# Designing a Minibinder Against a DUF4258 Domain-Containing Protein

The binder covers a surface of mixed character on the target. Apolar and aromatic side chains on its strands (L57, Y59, I75, F84, L86, F89) form the middle. Around them lie positive charges (R14, R19, R26, K70, K77, K93, K95), a few acids (D52, E54, D92) and an exposed loop tyrosine, Y51. The target is a DUF4258 domain-containing protein from an Ignavibacteriales bacterium.

Target sequence: MKTIYTDIFENNIRLTEERWQHIIEREEMIGQEIKIGETLALPDIIKRSNYDSEVYLYYKFYPSTPVTSKYLVVIAKITEDDAFILSSFFTDKIKSGETQWQQ

The binder is a 90-residue helical minibinder. In the starting design, helix 1 places F6 against target Y51, helix 3 crosses the apolar middle, and helix 4 sets Y55 on K77, F84 and L86 while E56 pairs with R19.

Starting design, the first template: MNFLEFMKDFLSSFSAEELLEMDEEMMIDAFLLIPMMYIGAIAKENGSSLTEEEYEKEFKDFDKNYPEYRKEMSEYLKEVREEILKKLKQ

The two are predicted to dock like this:
């Protein structure tokens, strides 16, 4: 296990070493652990997956990233028994779907 | 829903700019995320919810059980990018 983050709803969301190694296969994600935590704690918008109602996409806009101005998305699965990060990456587009929360 | 249908629907959530700018590193990330999301979606269709450990196990088995998916995804992305470029030239 690498890190536990607390999200805006006070869920404890774990990031494992296995998930982190996959995330940093994208070089621009190296060193972005703090932005992951910020996005979970203070997102701009949260979408629910069209394919799994327990999967949520947290988005936060960052005007400066290693690439350009982008959203960071953090994708997490949240159940009654567990909460963990599936992936995270920078993106231009907020996925369509049910809005769960918006600032 | 089969994997190829899922992949095409999932990729429709990326902008044209993202699809044109997708480099080898982004393709690697897409190839890792999409199978994970698919495995989870299929489990939910069958009435179950994967733990993190089960995701890792199913993902390792996915590469073994569907060894052509990386080639198929790459070919599809190439087709989509060519279509976007053709539209922009019109």
């Amino acid at each position: 296990m690498k890190t536990i983050y607390t999200d805006i709803f006070e869920n404890n969301i774990r990031l494992t070493e296995e998930r982190w190694q996959h995330i940093i296969e994208r070089e621009e994600m190296i060193g972005q652990e703090i932005k992951i935590g910020e996005t979970l704690a203070l997102p701009d918008i949260i979408k629910r997956s069209n394919y799994d109602s327990e999967v949520y996409l947290y988005y936060k806009f960052y005007p400066s990233t290693p690439v350009t101005s982008k959203y960071l998305v953090v994708i997490a699965k949240i159940t009654e028994d567990d909460a963990f990060i599936l992936s995270s990456f920078f993106t231009d587009k907020i996925k369509s779907g049910e809005t769960q929360w918006q600032q | 829903m089969n994997f190829l249908e899922f992949m095409k629907d999932f990729l429709s959530s990326f902008s044209a700019e993202e699809l044109l700018e997708m480099d080898e590193e982004m393709m690697i990330d897409a190839f890792l995320l999409i199978p994970m999301m698919y495995i989870g979606a299929i489990a939910k269709e069958n009435g179950s919810s994967l733990t993190e450990e089960e995701y890792e196990k199913e993902f390792k088995d996915f590469d073994k059980n569907y060894p052509e998916y990386r080639k198929e995804m790459s070919e599809y992305l190439k087709e989509v990018r060519e279509e976007i470029l053709k539209k922009l030239k019109q």

Structures and binding changes alike are computed by models that predict and score interfaces; nothing here is measured.

## 1. S13->D, S49->M and Y55->K

This design makes three edits: S13->D in helix 1, S49->M in a loop and Y55->K in helix 4. It is predicted to bind far more weakly, and the template stays. In the template, S13 only grazes target K95, S49 hydrogen-bonds to E54 and K77, and Y55 lies on K77, F84 and L86. The model finds no reliable placement for the edited binder, so its new contacts cannot be read. Lysine at 55 would bring positive charge towards target K77, a possible part of the loss, but the three edits are not separated.

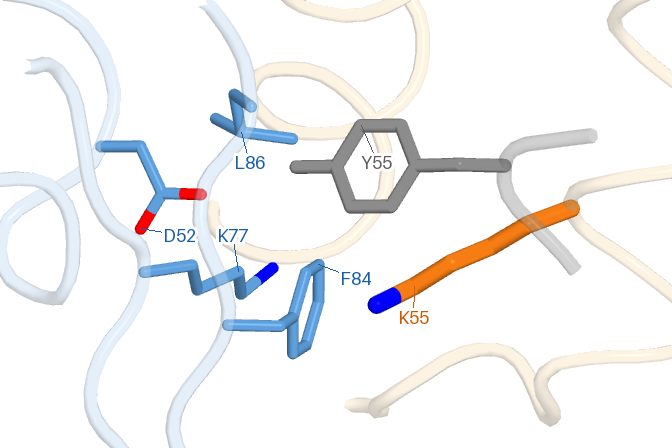
Close-up of Y55->K laid onto the earlier design's pose, with the old side chain in gray, the new one in orange and target residues D52, K77, F84 and L86 in blue. Each close-up shows one of several predicted models, with close polar atoms joined by dashes; the text counts only contacts that most of the models share.

## 2. E52->P

The single edit E52->P, in helix 4, is predicted to be neutral, and the template stays. E52 hydrogen-bonds to target T16 and touches T16 and F84, but sits near the like charge of target E18. P52 gives up the hydrogen bond, keeps both neighbors and adds contact with R14. Elsewhere, binder S49 loses its bond to K77 and K44 gains contact with E54. Losing a hydrogen bond and an unfavorable charge pairing together may roughly balance.

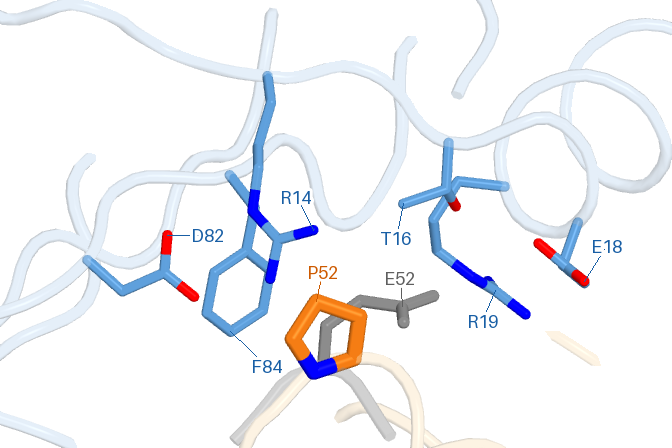
Close-up of E52->P with target residues R14, T16, E18, R19, D82 and F84.

## 3. F6->M and F59->L

F6->M in helix 1 is combined with F59->L in helix 4. Predicted affinity falls sharply, and the template is kept. F6 rests on target Y51, while F59 comes only marginally near H22. No trustworthy pose emerges for the pair. Both edits remove an aromatic ring, which may matter most at position 6, where the ring meets a tyrosine, but this design cannot tell the two apart.

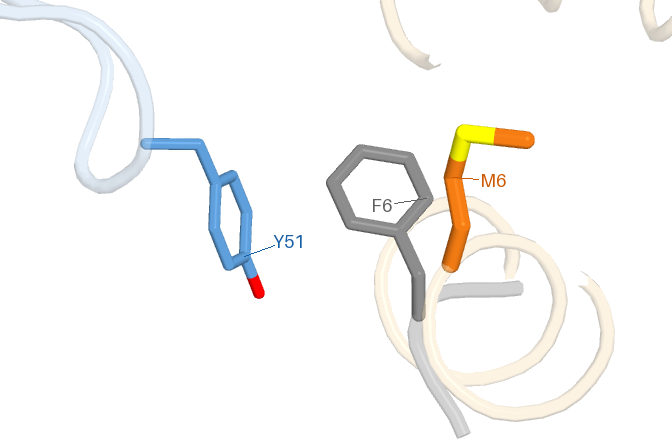
Close-up of F6->M laid onto the earlier design's pose, with target residue Y51.

## 4. E25->H

Here E25->H, in helix 3, is the only edit. Computed binding stays about level, so the template does not change. E25 has no lasting contact with the target in the template. H25 forms a hydrogen bond to target E28, a sensible pairing of polar groups, yet the prediction does not reward it. One added bond at this spot seems to carry little weight.

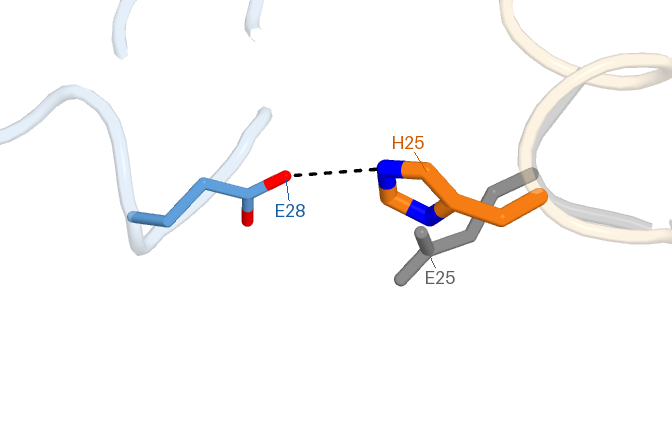
Close-up of E25->H, with the old binder laid onto the new pose and target residue E28.

## 5. E25->D, L50->Y and E53->Y

Three edits enter together: E25->D in helix 3, L50->Y in a loop and E53->Y in helix 4. The design is far inferior by the score, and the template stands. Neither E25 nor E53 holds a steady contact beforehand, and L50 only skirts target K77 and F84. The edited complex has no dependable pose. The contacts therefore do not explain the loss, though two bulky tyrosines could be hard to fit.

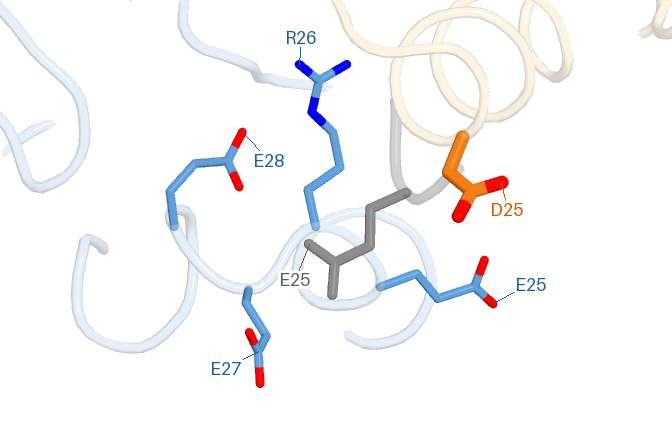
Close-up of E25->D laid onto the earlier design's pose, with target residues E25, R26, E27 and E28.

## 6. F6->N and E18->K

F6->N in helix 1 joins E18->K in helix 2. The pair is predicted to be strongly deleterious and is not carried forward. F6 covers target Y51; E18 hydrogen-bonds to the backbone of D92 despite the like charge of that residue's side chain. The model cannot place the new complex with confidence. Asparagine offers no ring to Y51, and lysine would sit near target K93 as well as D92, so either edit could contribute.

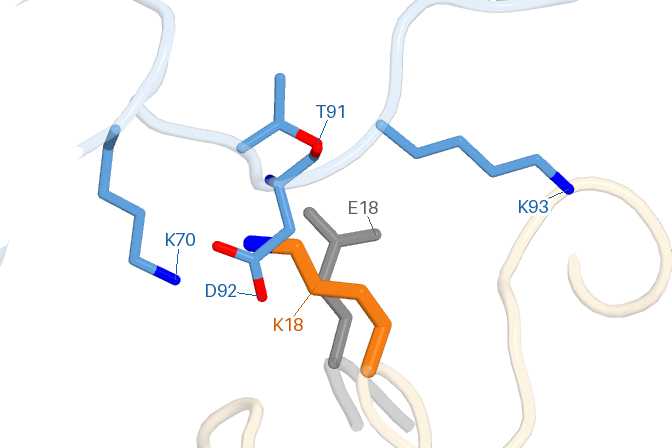
Close-up of E18->K laid onto the earlier design's pose, with target residues K70, T91, D92 and K93.

## 7. F6->L

F6->L is now tried alone. It is predicted to bind more weakly, a plain loss, and F6 remains in the template. The template's phenylalanine sits against target Y51; with leucine, the pose is too uncertain for contacts to be assigned. Leucine is apolar too, so what disappears is chiefly the aromatic ring, and that probably weakens the match to the tyrosine.

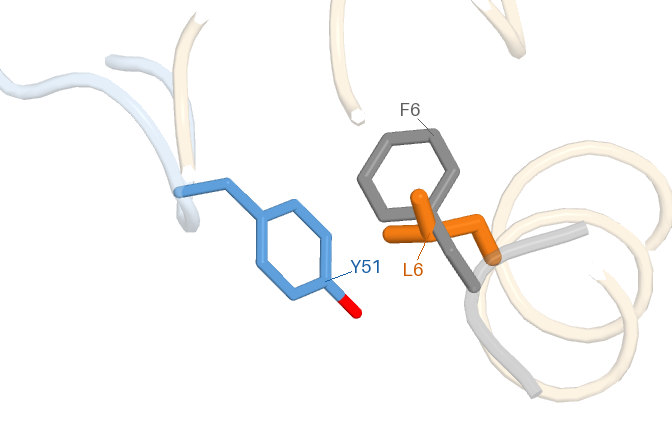
Close-up of F6->L with target residue Y51.

## 8. L32->E

One edit is made, L32->E in helix 3. Predicted affinity rises by a large margin, and E32 enters the template. L32 touches only target H22. E32 hydrogen-bonds to H22 and S87 and packs against H22 and F89. Nearby, binder E18 gains a salt bridge with K93, the backbone of I28 bonds to R26, and M37 reaches Y51, while K44 loses its salt bridge with E54. A polar, charged side chain probably answers H22 and S87 better than leucine does.

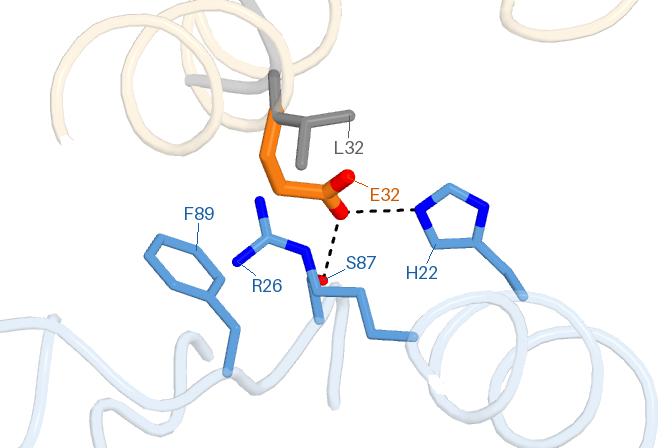
Close-up of L32->E, with the old binder laid onto the new pose and target residues H22, R26, S87 and F89.

## 9. L4->E, D29->N and E32->A

L4->E in helix 1 is combined with D29->N and E32->A in helix 3. The design is superior by the score, a plain gain, and all three edits join the template. Position 4 has no steady target contact before or after. N29 gives up the salt bridge with target R26 but keeps a hydrogen bond to it, and still touches T91. A32 loses the bonds to H22 and S87 and retains F89. Binder M26 now meets D92, and L33 meets L57. More polar contacts are lost than gained, so the contacts do not explain the improvement, and no single edit can claim it.

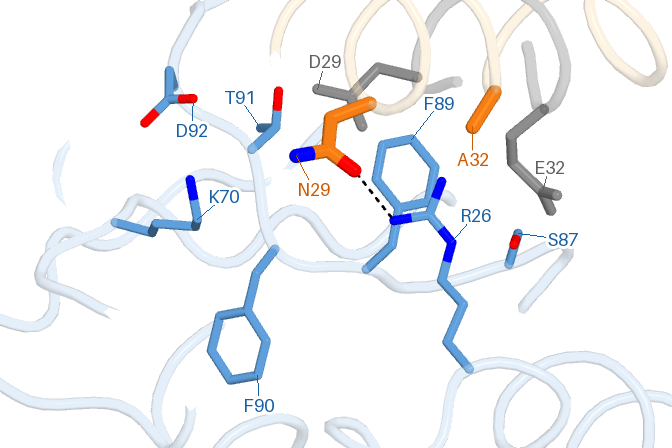
Close-up of D29->N and E32->A with target residues R26, K70, S87, F89, F90, T91 and D92.

## 10. N29->S and M37->H

Both edits, N29->S and M37->H, lie in helix 3. Computed binding goes down steeply, and the template holds. S29 keeps contact with target T91 but loses the hydrogen bond to R26. H37 bonds to target S49 and stays on Y51 and L57, yet leaves K95. Binder M26 also parts from D92, and L33 from L57 and I75. A more polar histidine may suit this largely apolar patch less well, though the serine could be equally responsible.

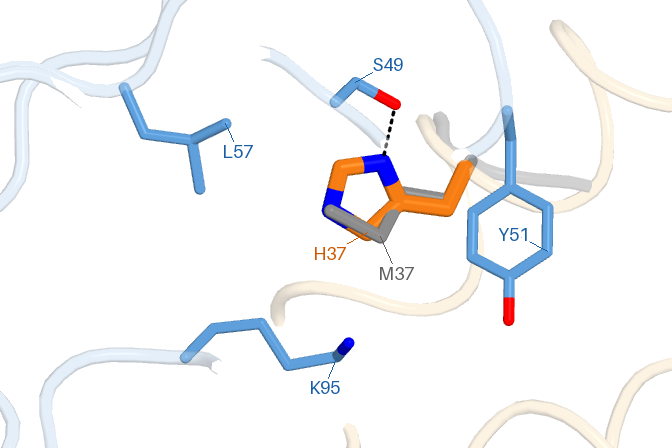
Close-up of M37->H with target residues S49, Y51, L57 and K95.

## 11. L85->R

The lone edit is L85->R in helix 5. It is predicted to be highly deleterious, and L85 stays. Neither side chain has a steady target contact, so the effect must be indirect. Binder D9 and the backbone of F10 lose target Y51, and N29 trades T91 for R26. Replacing an apolar residue with a larger, charged one may disturb the binder itself, but the contacts do not show this.

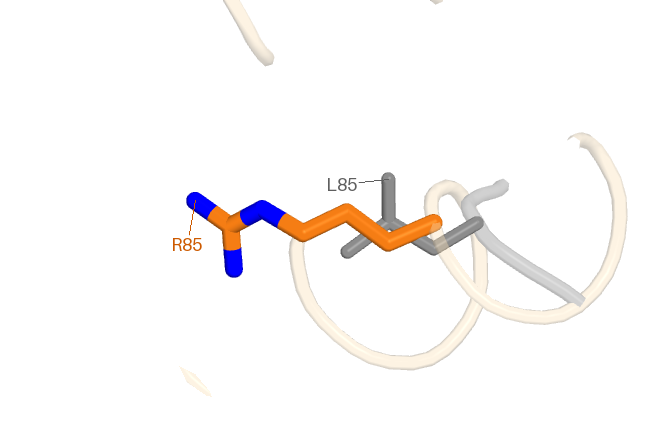
Close-up of L85->R, with the old binder laid onto the new pose and no target residue close enough to be drawn.

## 12. F10->Y, M26->E and L33->M

F10->Y in helix 1 comes with M26->E and L33->M in helix 3. The set is predicted to be neutral, and the template is unchanged. Y10 stays on target K95 and packs against Y51, replacing a backbone hydrogen bond to it. E26 sits near the like charge of D92 but touches K93. M33 keeps all four of leucine's neighbors: L57, I75, F89 and K95. Similar size and polarity at 33 may help hold the interface together, though the edits' separate effects remain unknown.

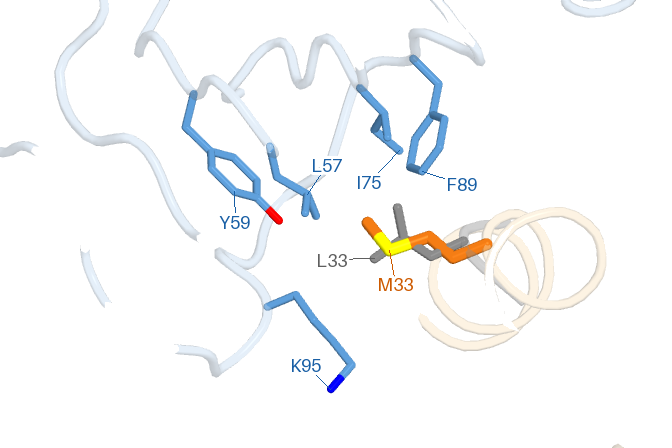
Close-up of L33->M with target residues L57, Y59, I75, F89 and K95.

## 13. F10->L, L33->Y and A41->E

The edits are F10->L in helix 1, and L33->Y and A41->E in helix 3. Predicted affinity drops heavily, and none is kept. L10 has no steady contact, where F10 touches target K95. Y33 gains hydrogen bonds to Y59 and to the backbone of K93, but leaves L57 and I75. E41 merely brushes Y51, and binder S13 loses its bonds to K95 and S96. The new polar bonds evidently do not offset the losses, which may include apolar contact at 33.

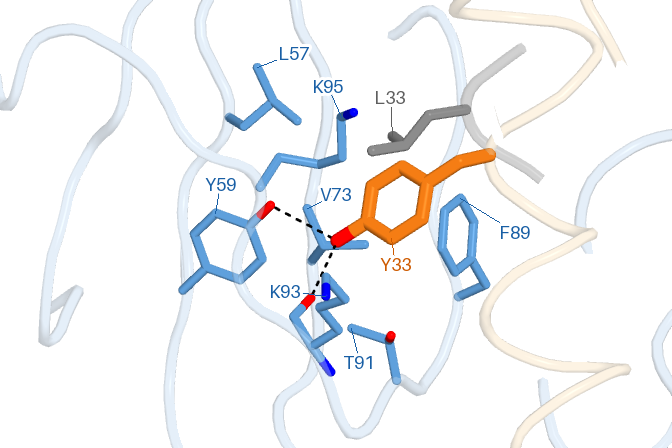
Close-up of L33->Y with target residues L57, Y59, V73, F89, T91, K93 and K95.

## 14. I28->V and Y55->R

I28->V in helix 3 and Y55->R in helix 4 are made together. The design is predicted to bind much more weakly, and the template remains. I28 only nears target R26. Y55 does more: it hydrogen-bonds to D52 and covers K77, F84 and L86. With both edits, no pose can be relied on. Arginine could pair with D52, but it also brings positive charge close to K77 and gives up tyrosine's ring, a likelier burden than the small change at 28.

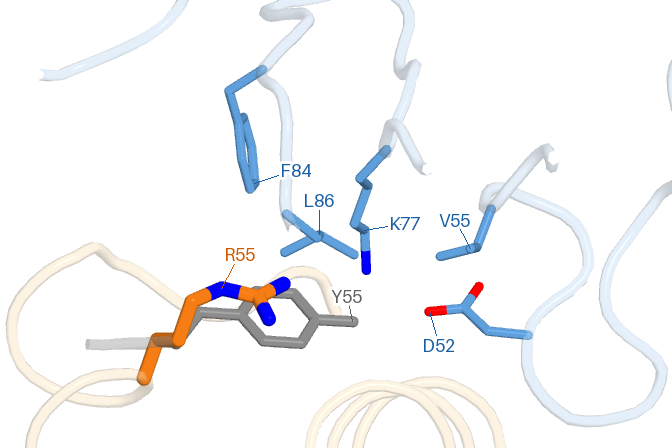
Close-up of Y55->R laid onto the earlier design's pose, with target residues D52, V55, K77, F84 and L86.

## 15. M37->F and E56->Q

M37->F in helix 3 is paired with E56->Q in helix 4. The result is inferior by the score, a plain loss, and the template stays. F37 keeps target Y51 and L57 but loses K95. Q56 loses both its contact and its salt bridge with R19, and lies against target E18 instead. Contacts from helix 1 to Y51 and S96 also disappear. Neutral glutamine cannot replace the charge pairing with R19, a probable cost, although F37 may share it.

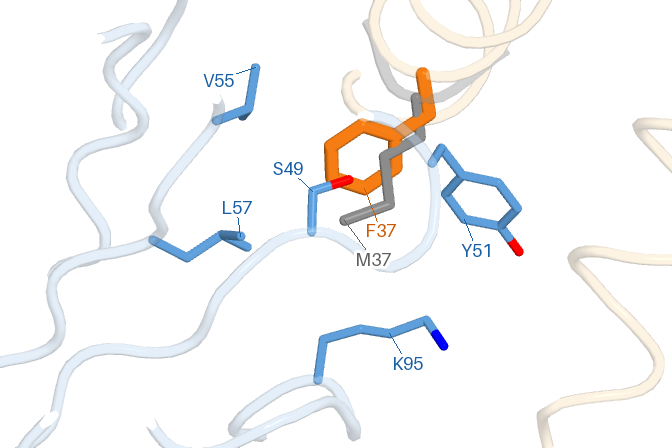
Close-up of M37->F with target residues S49, Y51, V55, L57 and K95.

## 16. F6->Y

F6->Y is a single edit in helix 1. Computed binding falls by a large margin, so phenylalanine stays. Y6 still touches target Y51, but the whole pose shifts. Binder M1 reaches Y51, D9 forms a salt bridge with K95 and F14 meets F89, while F10 loses its contacts with Y51 and K95 and S13 its bond to K95. The ring is retained, so the added polar hydroxyl is the likely source of trouble.

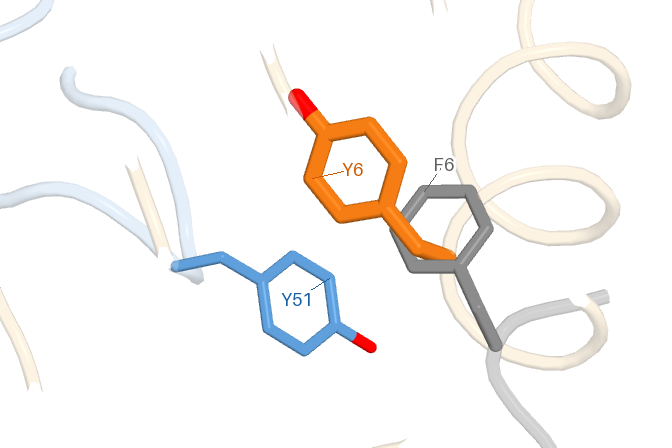
Close-up of F6->Y with target residue Y51.

## 17. N29->H, A30->N and E56->Q

N29->H and A30->N in helix 3 accompany E56->Q in helix 4. Together they are predicted to be strongly deleterious, and the template is kept. H29 exchanges the hydrogen bond to target R26 for one to the backbone of F90, and still touches T91. N30 loses alanine's slight contact with T91. Q56 again gives up R19 and rests on target E18. The missing charge pair at 56 is a plausible contributor, but the helix 3 edits cannot be excluded.

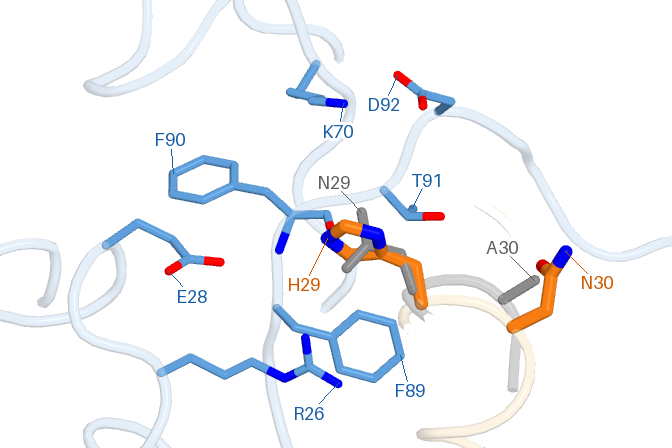
Close-up of N29->H and A30->N with target residues R26, E28, K70, F89, F90, T91 and D92.

## 18. A32->P, L33->A and F59->I

A32->P and L33->A in helix 3 are joined by F59->I in helix 4. The design is far inferior by the score and is set aside. In the template, A32 meets target F89, L33 covers L57, I75, F89 and K95, and F59 lies on R19 and L86. The edited binder has no dependable pose. Alanine at 33 is too small to fill leucine's place, one likely cost among three possible ones.

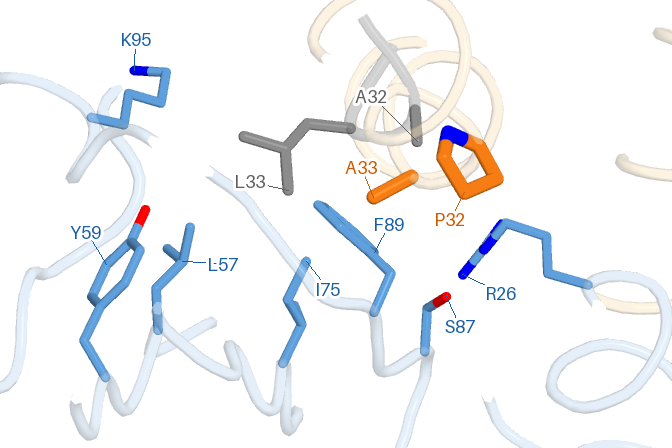
Close-up of L33->A and A32->P with target residues R26, L57, Y59, I75, S87, F89 and K95.

## 19. F10->W and S13->D

Both edits, F10->W and S13->D, fall in helix 1. The design is predicted to bind more tightly, a plain gain, and both enter the template. W10 packs on target Y51 as well as K95, and its backbone hydrogen-bonds to both. D13 keeps bonding to S96, adds N50 and forms a salt bridge with K95. Aspartate's negative charge suits that lysine, though the gain belongs to the pair. S13->D also appears in the first, losing design, so its company or the template evidently matters.

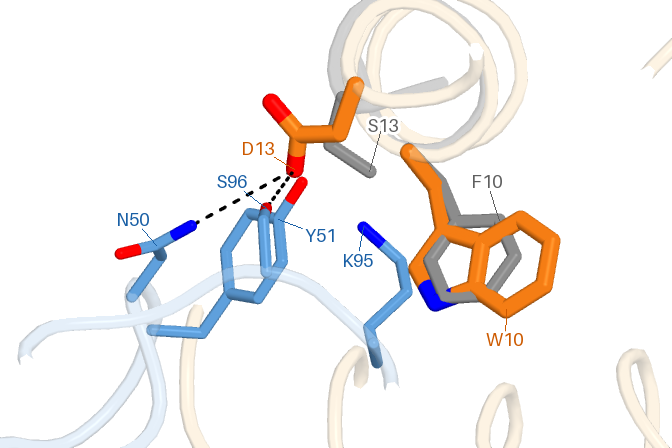
Close-up of S13->D and F10->W with target residues N50, Y51, K95 and S96.

## The final design

The last template is the best design overall. It carries L4->E, F10->W, S13->D, D29->N and L32->A (reached through glutamate), and is predicted to bind far more tightly than the starting design.

Final design: MNFEEFMKDWLSDFSAEELLEMDEEMMINAFALIPMMYIGAIAKENGSSLTEEEYEKEFKDFDKNYPEYRKEMSEYLKEVREEILKKLKQ

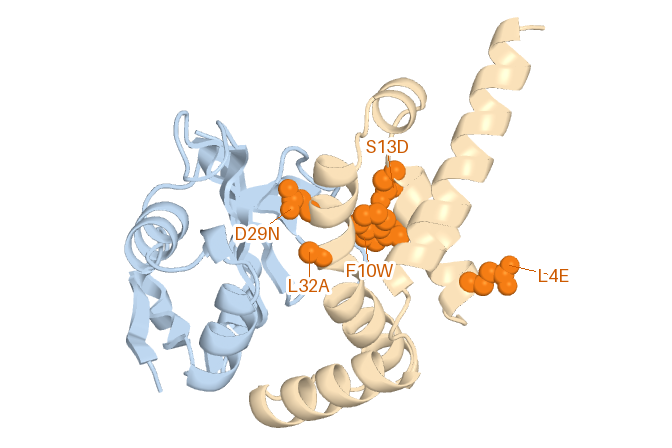
The whole final complex, with the target in pale blue, the binder in pale orange and the side chains that differ from the start as orange spheres.

## What this target wants from a binder

The predictions favor an aromatic helix 1 over target Y51. Position 6 is the clearest case: leucine and tyrosine each lose on their own, so phenylalanine is best kept. At 10, tryptophan belongs to a winning pair, tyrosine to a neutral set and leucine to a losing one, which hints at a need for a ring. Beside it, an acid at 13 can pair with K95.

In helix 3, position 33 favors a mid-sized apolar side chain over L57, I75 and F89. Leucine serves, methionine is tolerated within a neutral set, and tyrosine and alanine appear only in losing ones. M37 is also best kept, since histidine and phenylalanine both occur in weaker designs. At 32, glutamate clearly beats leucine; alanine then arrives with a further gain, but its own share is unknown. Asparagine at 29 is the safest current choice, with similar doubt.

In helix 4, Y55 suits the patch formed by K77, F84 and L86, and the predictions advise against lysine or arginine there. E56 is worth keeping for its charge pairing with R19. Position 52 is more forgiving, as is 25 when histidine is the edit.

What to avoid is positive charge near K77, polar groups bought at the expense of apolar contact, and a charge at L85, which loses heavily without touching the target. Where edits were only tried together, these remain leanings, best tested one edit at a time.